The surface of arsenate reductase covered by this nanobody was a largely hydrophobic patch, formed by a helix, neighbouring strands and the loops beside them.

Target sequence: MLTVYGISNCDTIKKTLNWLKSNQMEFLFHDYKKQGVSRETIENWLSQTDWTTLVNKAGTTFKALSDEQKAAIVDSQSALELMLEKPSLIKRPVIENSGKIVKIGWKPEGL

Starting nanobody: QVQLQESGGGLVQPGGSLRLSCAASGTIFLSENVGWYRQAPGKERELVASIFFGILPLYAESVEGRFTISRDNVKNTLYLQMNSLKPEDTAMYYCRDRDSGSWGQGTQVTVSS

A model of the two together, with the target as the first chain:
Amino acid sequence: MLTVYGISNCDTIKKTLNWLKSNQMEFLFHDYKKQGVSRETIENWLSQTDWTTLVNKAGTTFKALSDEQKAAIVDSQSALELMLEKPSLIKRPVIENSGKIVKIGWKPEGL
Amino acid sequence: QVQLQESGGGLVQPGGSLRLSCAASGTIFLSENVGWYRQAPGKERELVASIFFGILPLYAESVEGRFTISRDNVKNTLYLQMNSLKPEDTAMYYCRDRDSGSWGQGTQVTVSS
């Protein structure tokens, strides 16, 4: 079972979900802002990929962090705590199949 | 523009096997998101099997355990191995590059005694 994590009012996420539907794929959607994200979920991702791959440094949430907050993110544990507090820092989408990461960050072409 | 050509269809008895091929032409490679679809007479085209992001094979429930999707990136070719064929597998089979939206012309598979 595919699960797509992101934010429902994001253009990239809308395009991702529409692409999956148009290709007749089954999936669950998890909205970071409405539902939050559990520690266990982020820990599962960090067991599969580096924290620098998960954190969206190009987004407005990251850019709005103070210099002190940015300096505090130095390892997977500090990144985990910040992603729990501010799920919008997590790249979107994150696409899993039964707990295994399939894709981090994607925007379908032509939608 | 990706141009796709299917081959390997034909007439086969129930319980038989066929291997479909889908060749992408020119210098353009198949994307990471490719699939096989089929359309039986009087029915809508349906997803049979796909590869998601180059690594994850996904199957329709009706074909799981009998069909195997694979790709050969050197030959720029997508395959569908169809085993234990049943009359309900009779359809026109189409290859699709899901990122470009391109379809092949189709290859007919007919399963009858």

Residues are numbered sequentially along each chain, not by an antibody scheme. Every structure and binding outcome described here was computed, and none was measured.

At the start, the binder's CDR2 laid Phe52, Phe53 and Leu56 against the target. Arg96 and Arg98 of CDR3, Asn33 of CDR1 and the framework residues Tyr37 and Leu47 met the stretch around the target's Trp19, Asn23 and Gln24. Each variant was made from the working design, the best found up to that point, and compared with it. All substitutions were in the binder.

Isoleucine in place of Phe52 had a strongly detrimental effect on predicted affinity. The phenyl ring had rested among the target's Leu2, Trp19, Leu20, Met25, Ile95 and Val102, and the variant could not be placed reliably. Isoleucine is also hydrophobic, so its shorter, branched shape was the likely difficulty.

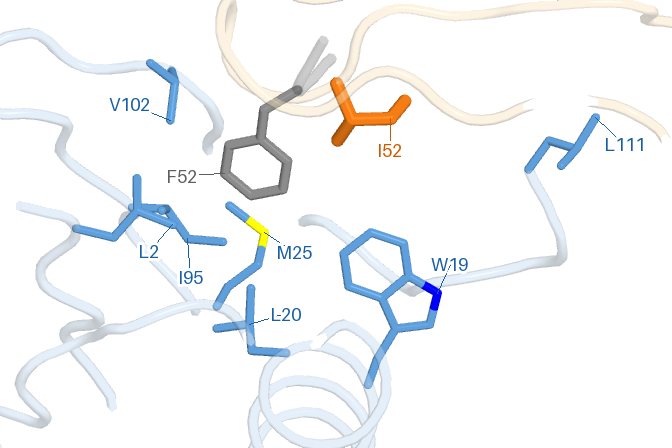
Isoleucine (orange) in place of Phe52 (gray), with target residues in blue, including Trp19, Leu20 and Ile95. The close-ups each come from a single predicted structure, whose polar contacts are dashed; the text follows the consensus of the predictions, so the two can differ.

Tryptophan in place of Phe52 seemed to leave predicted affinity far lower. No dependable binding geometry emerged. The side chain remained aromatic, but the larger indole may have been hard to accommodate in the same hydrophobic pocket.

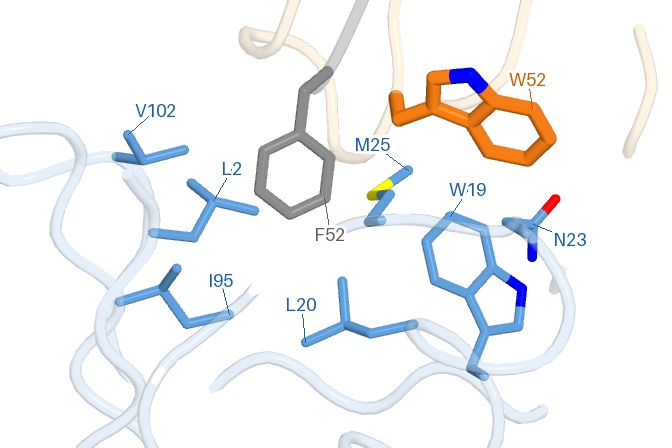
Tryptophan in place of Phe52, near the target's Trp19, Met25 and Val102.

With aspartate in place of Phe52, modelled binding came out much weaker, and the binder's position was again uncertain. Burying a carboxylate among nonpolar side chains costs it its hydration, a plausible penalty on top of losing the ring.

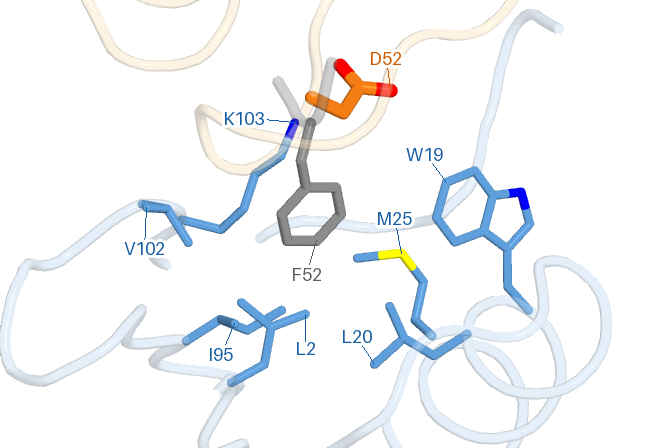
Aspartate in place of Phe52, near the target's Leu2, Leu20 and Ile95.

Tryptophan in place of Asp99 was predicted to hinder binding severely. This CDR3 aspartate had only grazed the target's Trp19, yet the variant gave no trustworthy complex. So slight a contact explained little, although the added bulk might have disturbed the loop.

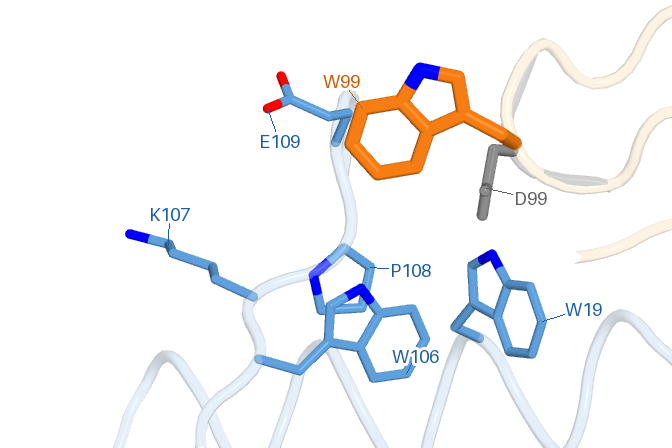
Tryptophan in place of Asp99, overlaid on the earlier design's pose near the target's Trp19, Trp106 and Glu109.

Serine in place of Ile28, together with glutamate in place of Pro57, had a beneficial effect on predicted affinity. Neither position, the first in CDR1 and the second in CDR2, touched the target consistently before or after. The contacts therefore offered no explanation, and neither substitution could be credited alone. Both were carried into the working design.

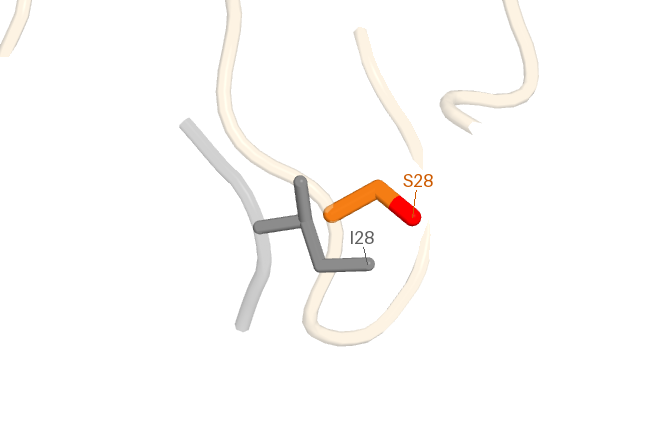
Serine in place of Ile28, with no target residue near enough to be drawn.

Methionine in place of Val34 appeared to leave computed affinity much lower. Neither residue at this CDR1 position made lasting contact with the target. The cause may have lain in the nanobody's internal packing, but the interface did not reveal it.

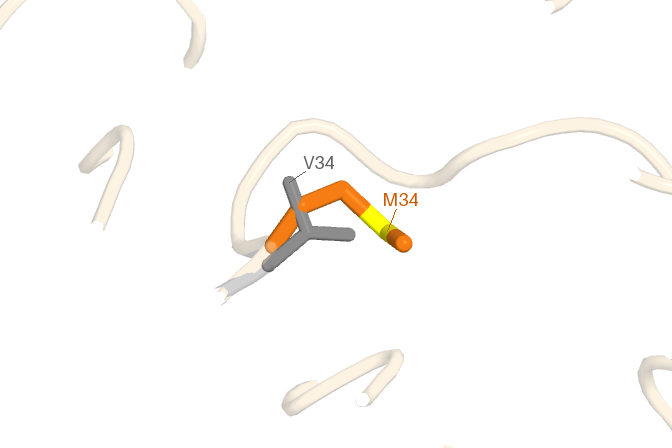
Methionine in place of Val34, with no target residue within drawing distance.

With leucine in place of Phe52, predicted binding was far weaker than for the working design. The ring's contacts gave way to an unresolved arrangement. As with isoleucine, an aliphatic side chain apparently could not stand in for a broad, flat ring beside the target's Trp19 and Met25.

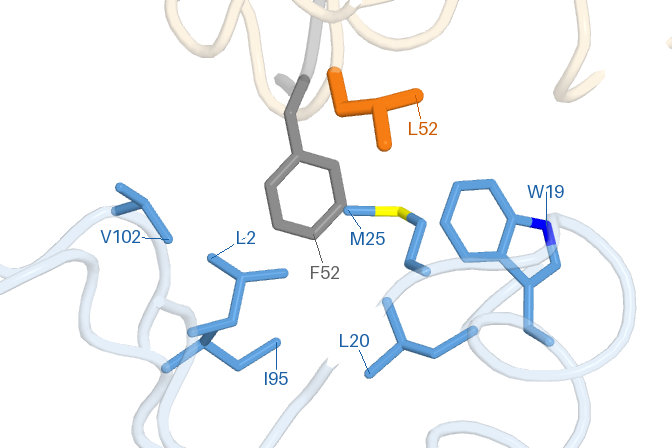
Leucine in place of Phe52, near the target's Trp19, Leu20 and Met25.

For this binder, tyrosine in place of Phe52 greatly hindered modelled binding, and no reliable complex was obtained. Tyrosine adds only a hydroxyl, which suggested that the pocket lacked either room or a hydrogen-bonding partner at the tip of the ring.

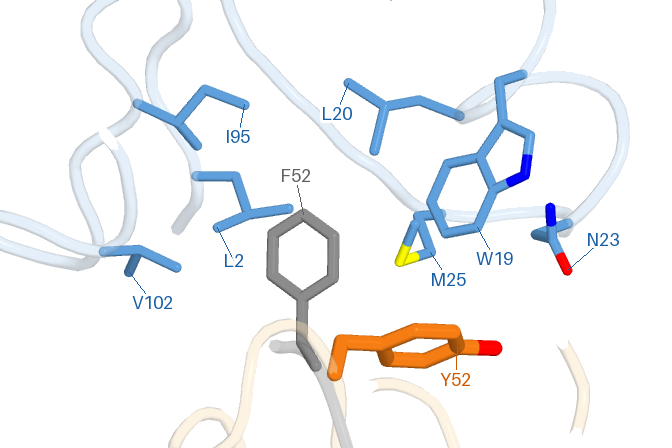
Tyrosine in place of Phe52, near the target's Leu20, Asn23 and Ile95.

The expected effect of isoleucine in place of Leu56, combined with tyrosine in place of Leu58, was highly detrimental. In CDR2, Leu56 had lain against the target's Asn97, while Leu58 had brushed its Leu2 and Met25. The variant found no settled position. Altered branching at one site or added bulk at the other could have been responsible.

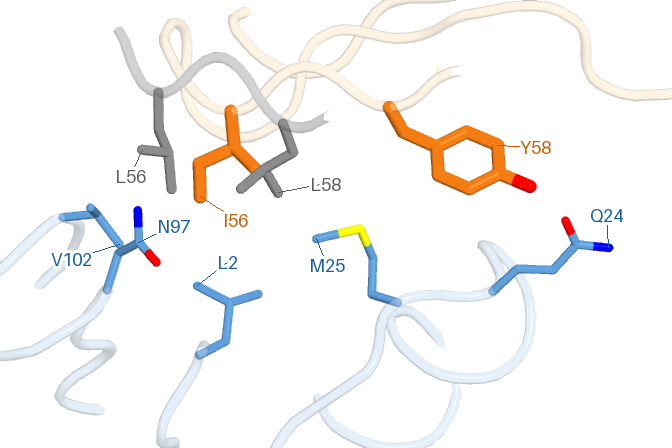
Isoleucine in place of Leu56 and tyrosine in place of Leu58, near the target's Leu2, Met25 and Asn97.

Leucine in place of Phe53 seemed to leave predicted affinity higher. Phenylalanine had touched the target's Val102, Lys103 and Trp106. Leucine kept Lys103 and Trp106 but gave up Val102, and the binder's Phe52 now reached Trp106 as well. A smaller hydrophobic neighbour may have let that ring settle more fully. The substitution joined the working design.

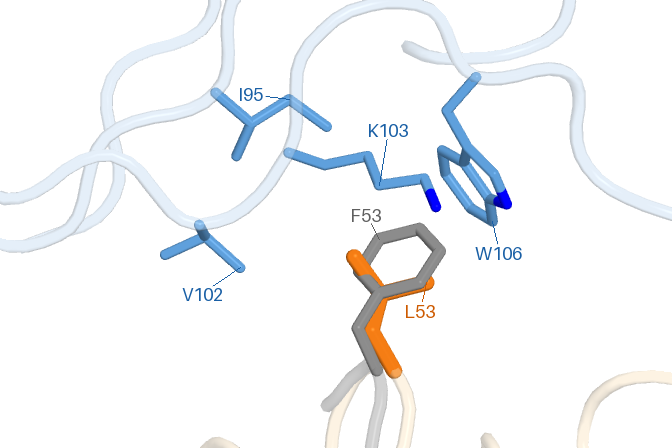
Leucine in place of Phe53, near the target's Val102, Lys103 and Trp106.

With glutamine in place of Arg96 and serine in place of Arg98, computed binding came out much weaker. Arg96 had hydrogen-bonded to the target's Asn23, which glutamine scarcely reached. Serine still touched the target's Trp19 and formed its own hydrogen bond to Asn23, but lost Arg98's backbone hydrogen bond to Trp19 and its packing against Asn23. The shorter side chains probably covered the helix less well, though their separate effects were unknown.

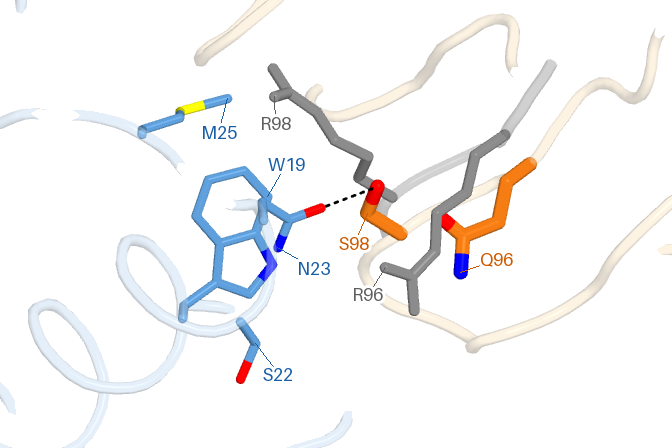
Glutamine in place of Arg96 and serine in place of Arg98, near the target's Trp19, Ser22 and Asn23.

Asparagine in place of Phe52 was predicted to hinder binding greatly. The ring's contacts, which by now included the target's Trp106, were replaced by no credible arrangement. A small polar amide presumably suited the pocket poorly even without aspartate's charge.

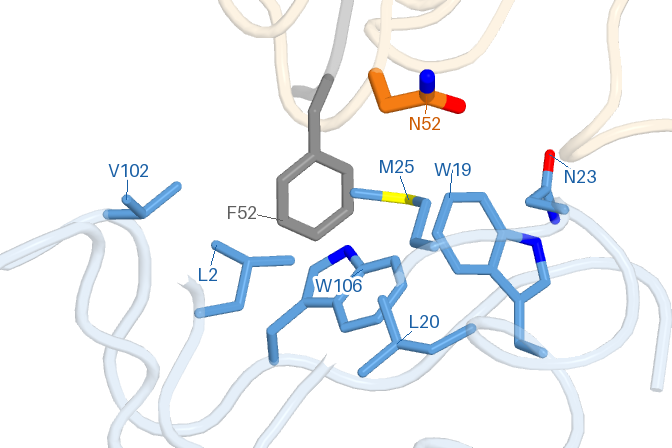
Asparagine in place of Phe52, near the target's Trp19, Met25 and Trp106.

Tyrosine in place of Phe52, now alongside Leu53, had a strongly detrimental effect on modelled affinity. The binder again could not be positioned with any certainty. The smaller neighbour had apparently not made the hydroxyl acceptable.

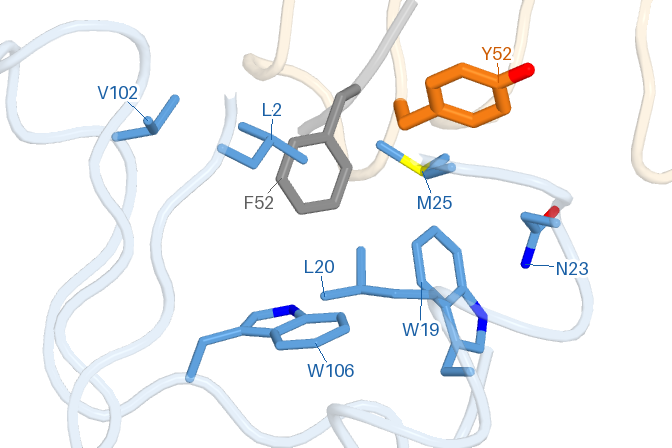
Tyrosine in place of Phe52, near the target's Leu20, Val102 and Trp106.

Methionine in place of Arg98 appeared to leave expected affinity higher. The backbone hydrogen bond to the target's Trp19 disappeared, but methionine kept the packing against Trp19 and Asn23 and added Met25, which arginine no longer reached in the working design. A long, uncharged side chain probably suited this partly nonpolar surface better. Met98 was carried forward.

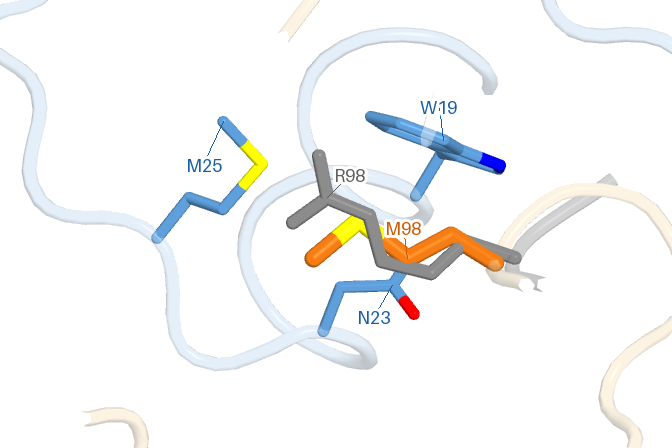
Methionine in place of Arg98, near the target's Trp19, Asn23 and Met25.

With tyrosine in place of Leu56 and lysine in place of Met98, predicted binding fell far below that of the working design. Leu56 had touched the target's Asn97 and Val102, whereas tyrosine kept only Val102. Lysine met the same target residues as methionine but restored a positive charge, and the binder's Arg96 lost its hydrogen bond to Asn23. Either substitution, or both, might have caused the decline.

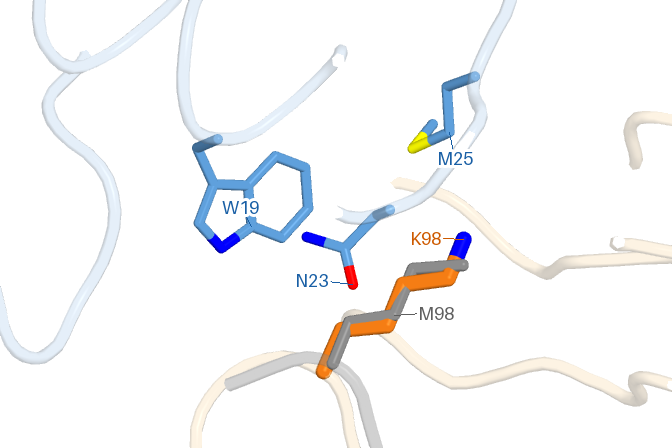
Lysine in place of Met98, near the target's Trp19, Asn23 and Met25.

In this working design, tryptophan in place of Phe52 hindered computed binding, though less drastically than before. The indole sat in the pocket and kept the phenyl ring's contacts except that with the target's Leu20. A backbone hydrogen bond from the binder's Leu47 to the target's Gln24 was also lost. The larger ring may have sat less deeply and shifted the framework.

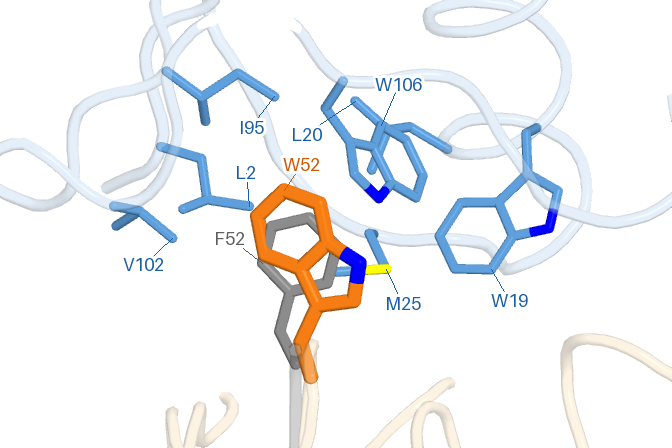
Tryptophan in place of Phe52, near the target's Leu20, Ile95 and Trp106.

The predicted effect of tyrosine in place of Phe52, paired with isoleucine in place of Leu58, was sharply detrimental. Isoleucine preserved leucine's contact with the target's Leu2. Tyrosine kept the target's Leu2, Trp19, Met25 and Val102 but lost Leu20, Ile95 and Trp106. Those losses and the earlier tyrosine variants pointed to position 52, although a contribution from Ile58 could not be excluded.

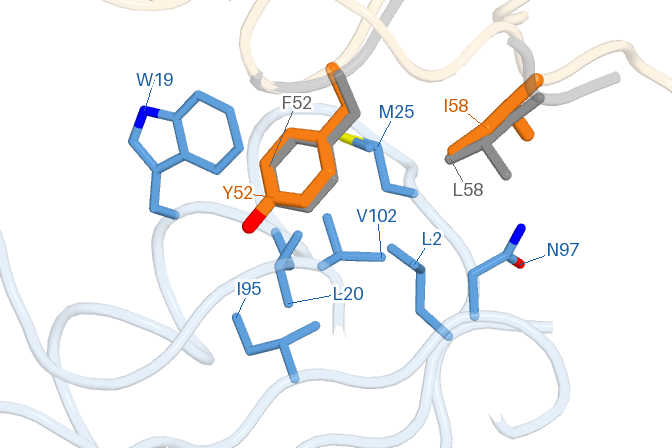
Tyrosine in place of Phe52 and isoleucine in place of Leu58, near the target's Leu2, Leu20 and Ile95.

Proline in place of Leu53 seemed to leave modelled affinity far lower. Proline kept the target's Lys103 but exchanged Trp106 for Val102. The binder's Phe52 lost the target's Ile95, and both Arg45 and Leu47 in the framework lost backbone hydrogen bonds to the target's Gln24. Proline's short reach and constrained backbone probably altered CDR2 and, with it, the seating of the whole nanobody.

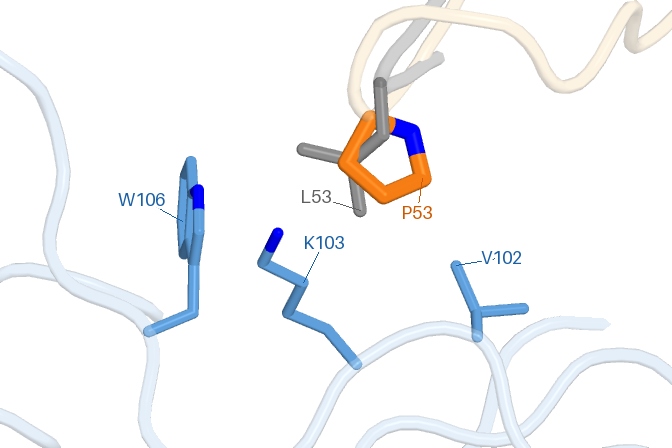
Proline in place of Leu53, near the target's Val102, Lys103 and Trp106.

With tryptophan in place of Arg96, predicted binding came out weaker. Tryptophan still hydrogen-bonded to the target's Asn23, but the binder's Phe52 lost contact with the target's Val102. A rigid donor may have maintained the bond at some cost to packing elsewhere.

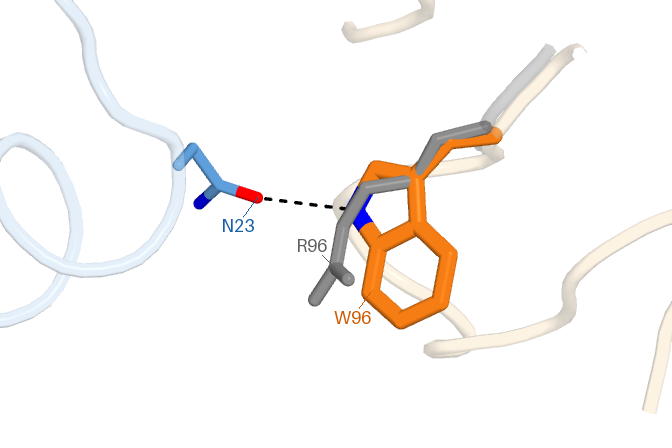
Tryptophan in place of Arg96, beside the target's Asn23.

The best design overall carried Ser28, Leu53, Glu57 and Met98. It was predicted to bind far better than the starting nanobody, and its interface was modelled with confidence.

Final nanobody: QVQLQESGGGLVQPGGSLRLSCAASGTSFLSENVGWYRQAPGKERELVASIFLGILELYAESVEGRFTISRDNVKNTLYLQMNSLKPEDTAMYYCRDMDSGSWGQGTQVTVSS

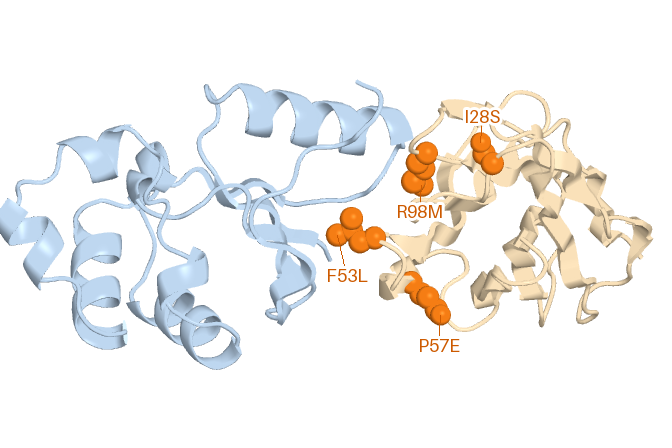
The final complex, with the target in pale blue, the binder in pale orange and the side chains that differ from the start as orange spheres.

Above all, the predictions favored phenylalanine at binder position 52, in the pocket formed by the target's Leu2, Trp19, Leu20, Met25, Ile95, Val102 and Trp106. Every aliphatic, polar, charged or larger aromatic replacement tried there fared worse. Beside it, they favored leucine over phenylalanine or proline at position 53, against the target's Lys103 and Trp106. Leucines at 56 and 58 were best retained, although they were varied only in combinations.

Along the target's helix, the predictions favored a long, uncharged methionine at binder position 98 and arginine at 96 as a hydrogen-bond donor to Asn23. The binder's Asn33 lay against the target's Trp19, while Tyr37, Arg45 and Leu47 hydrogen-bonded to the target's Asn23 and Gln24; these positions were never varied. Ser28 and Glu57 were favored as a pair, for reasons the contacts did not show. The substitutions to avoid, on these predictions, were any departure from Phe52, proline at 53, the joint shortening of 96 and 98, and the bulkier Met34, Trp96 and Trp99.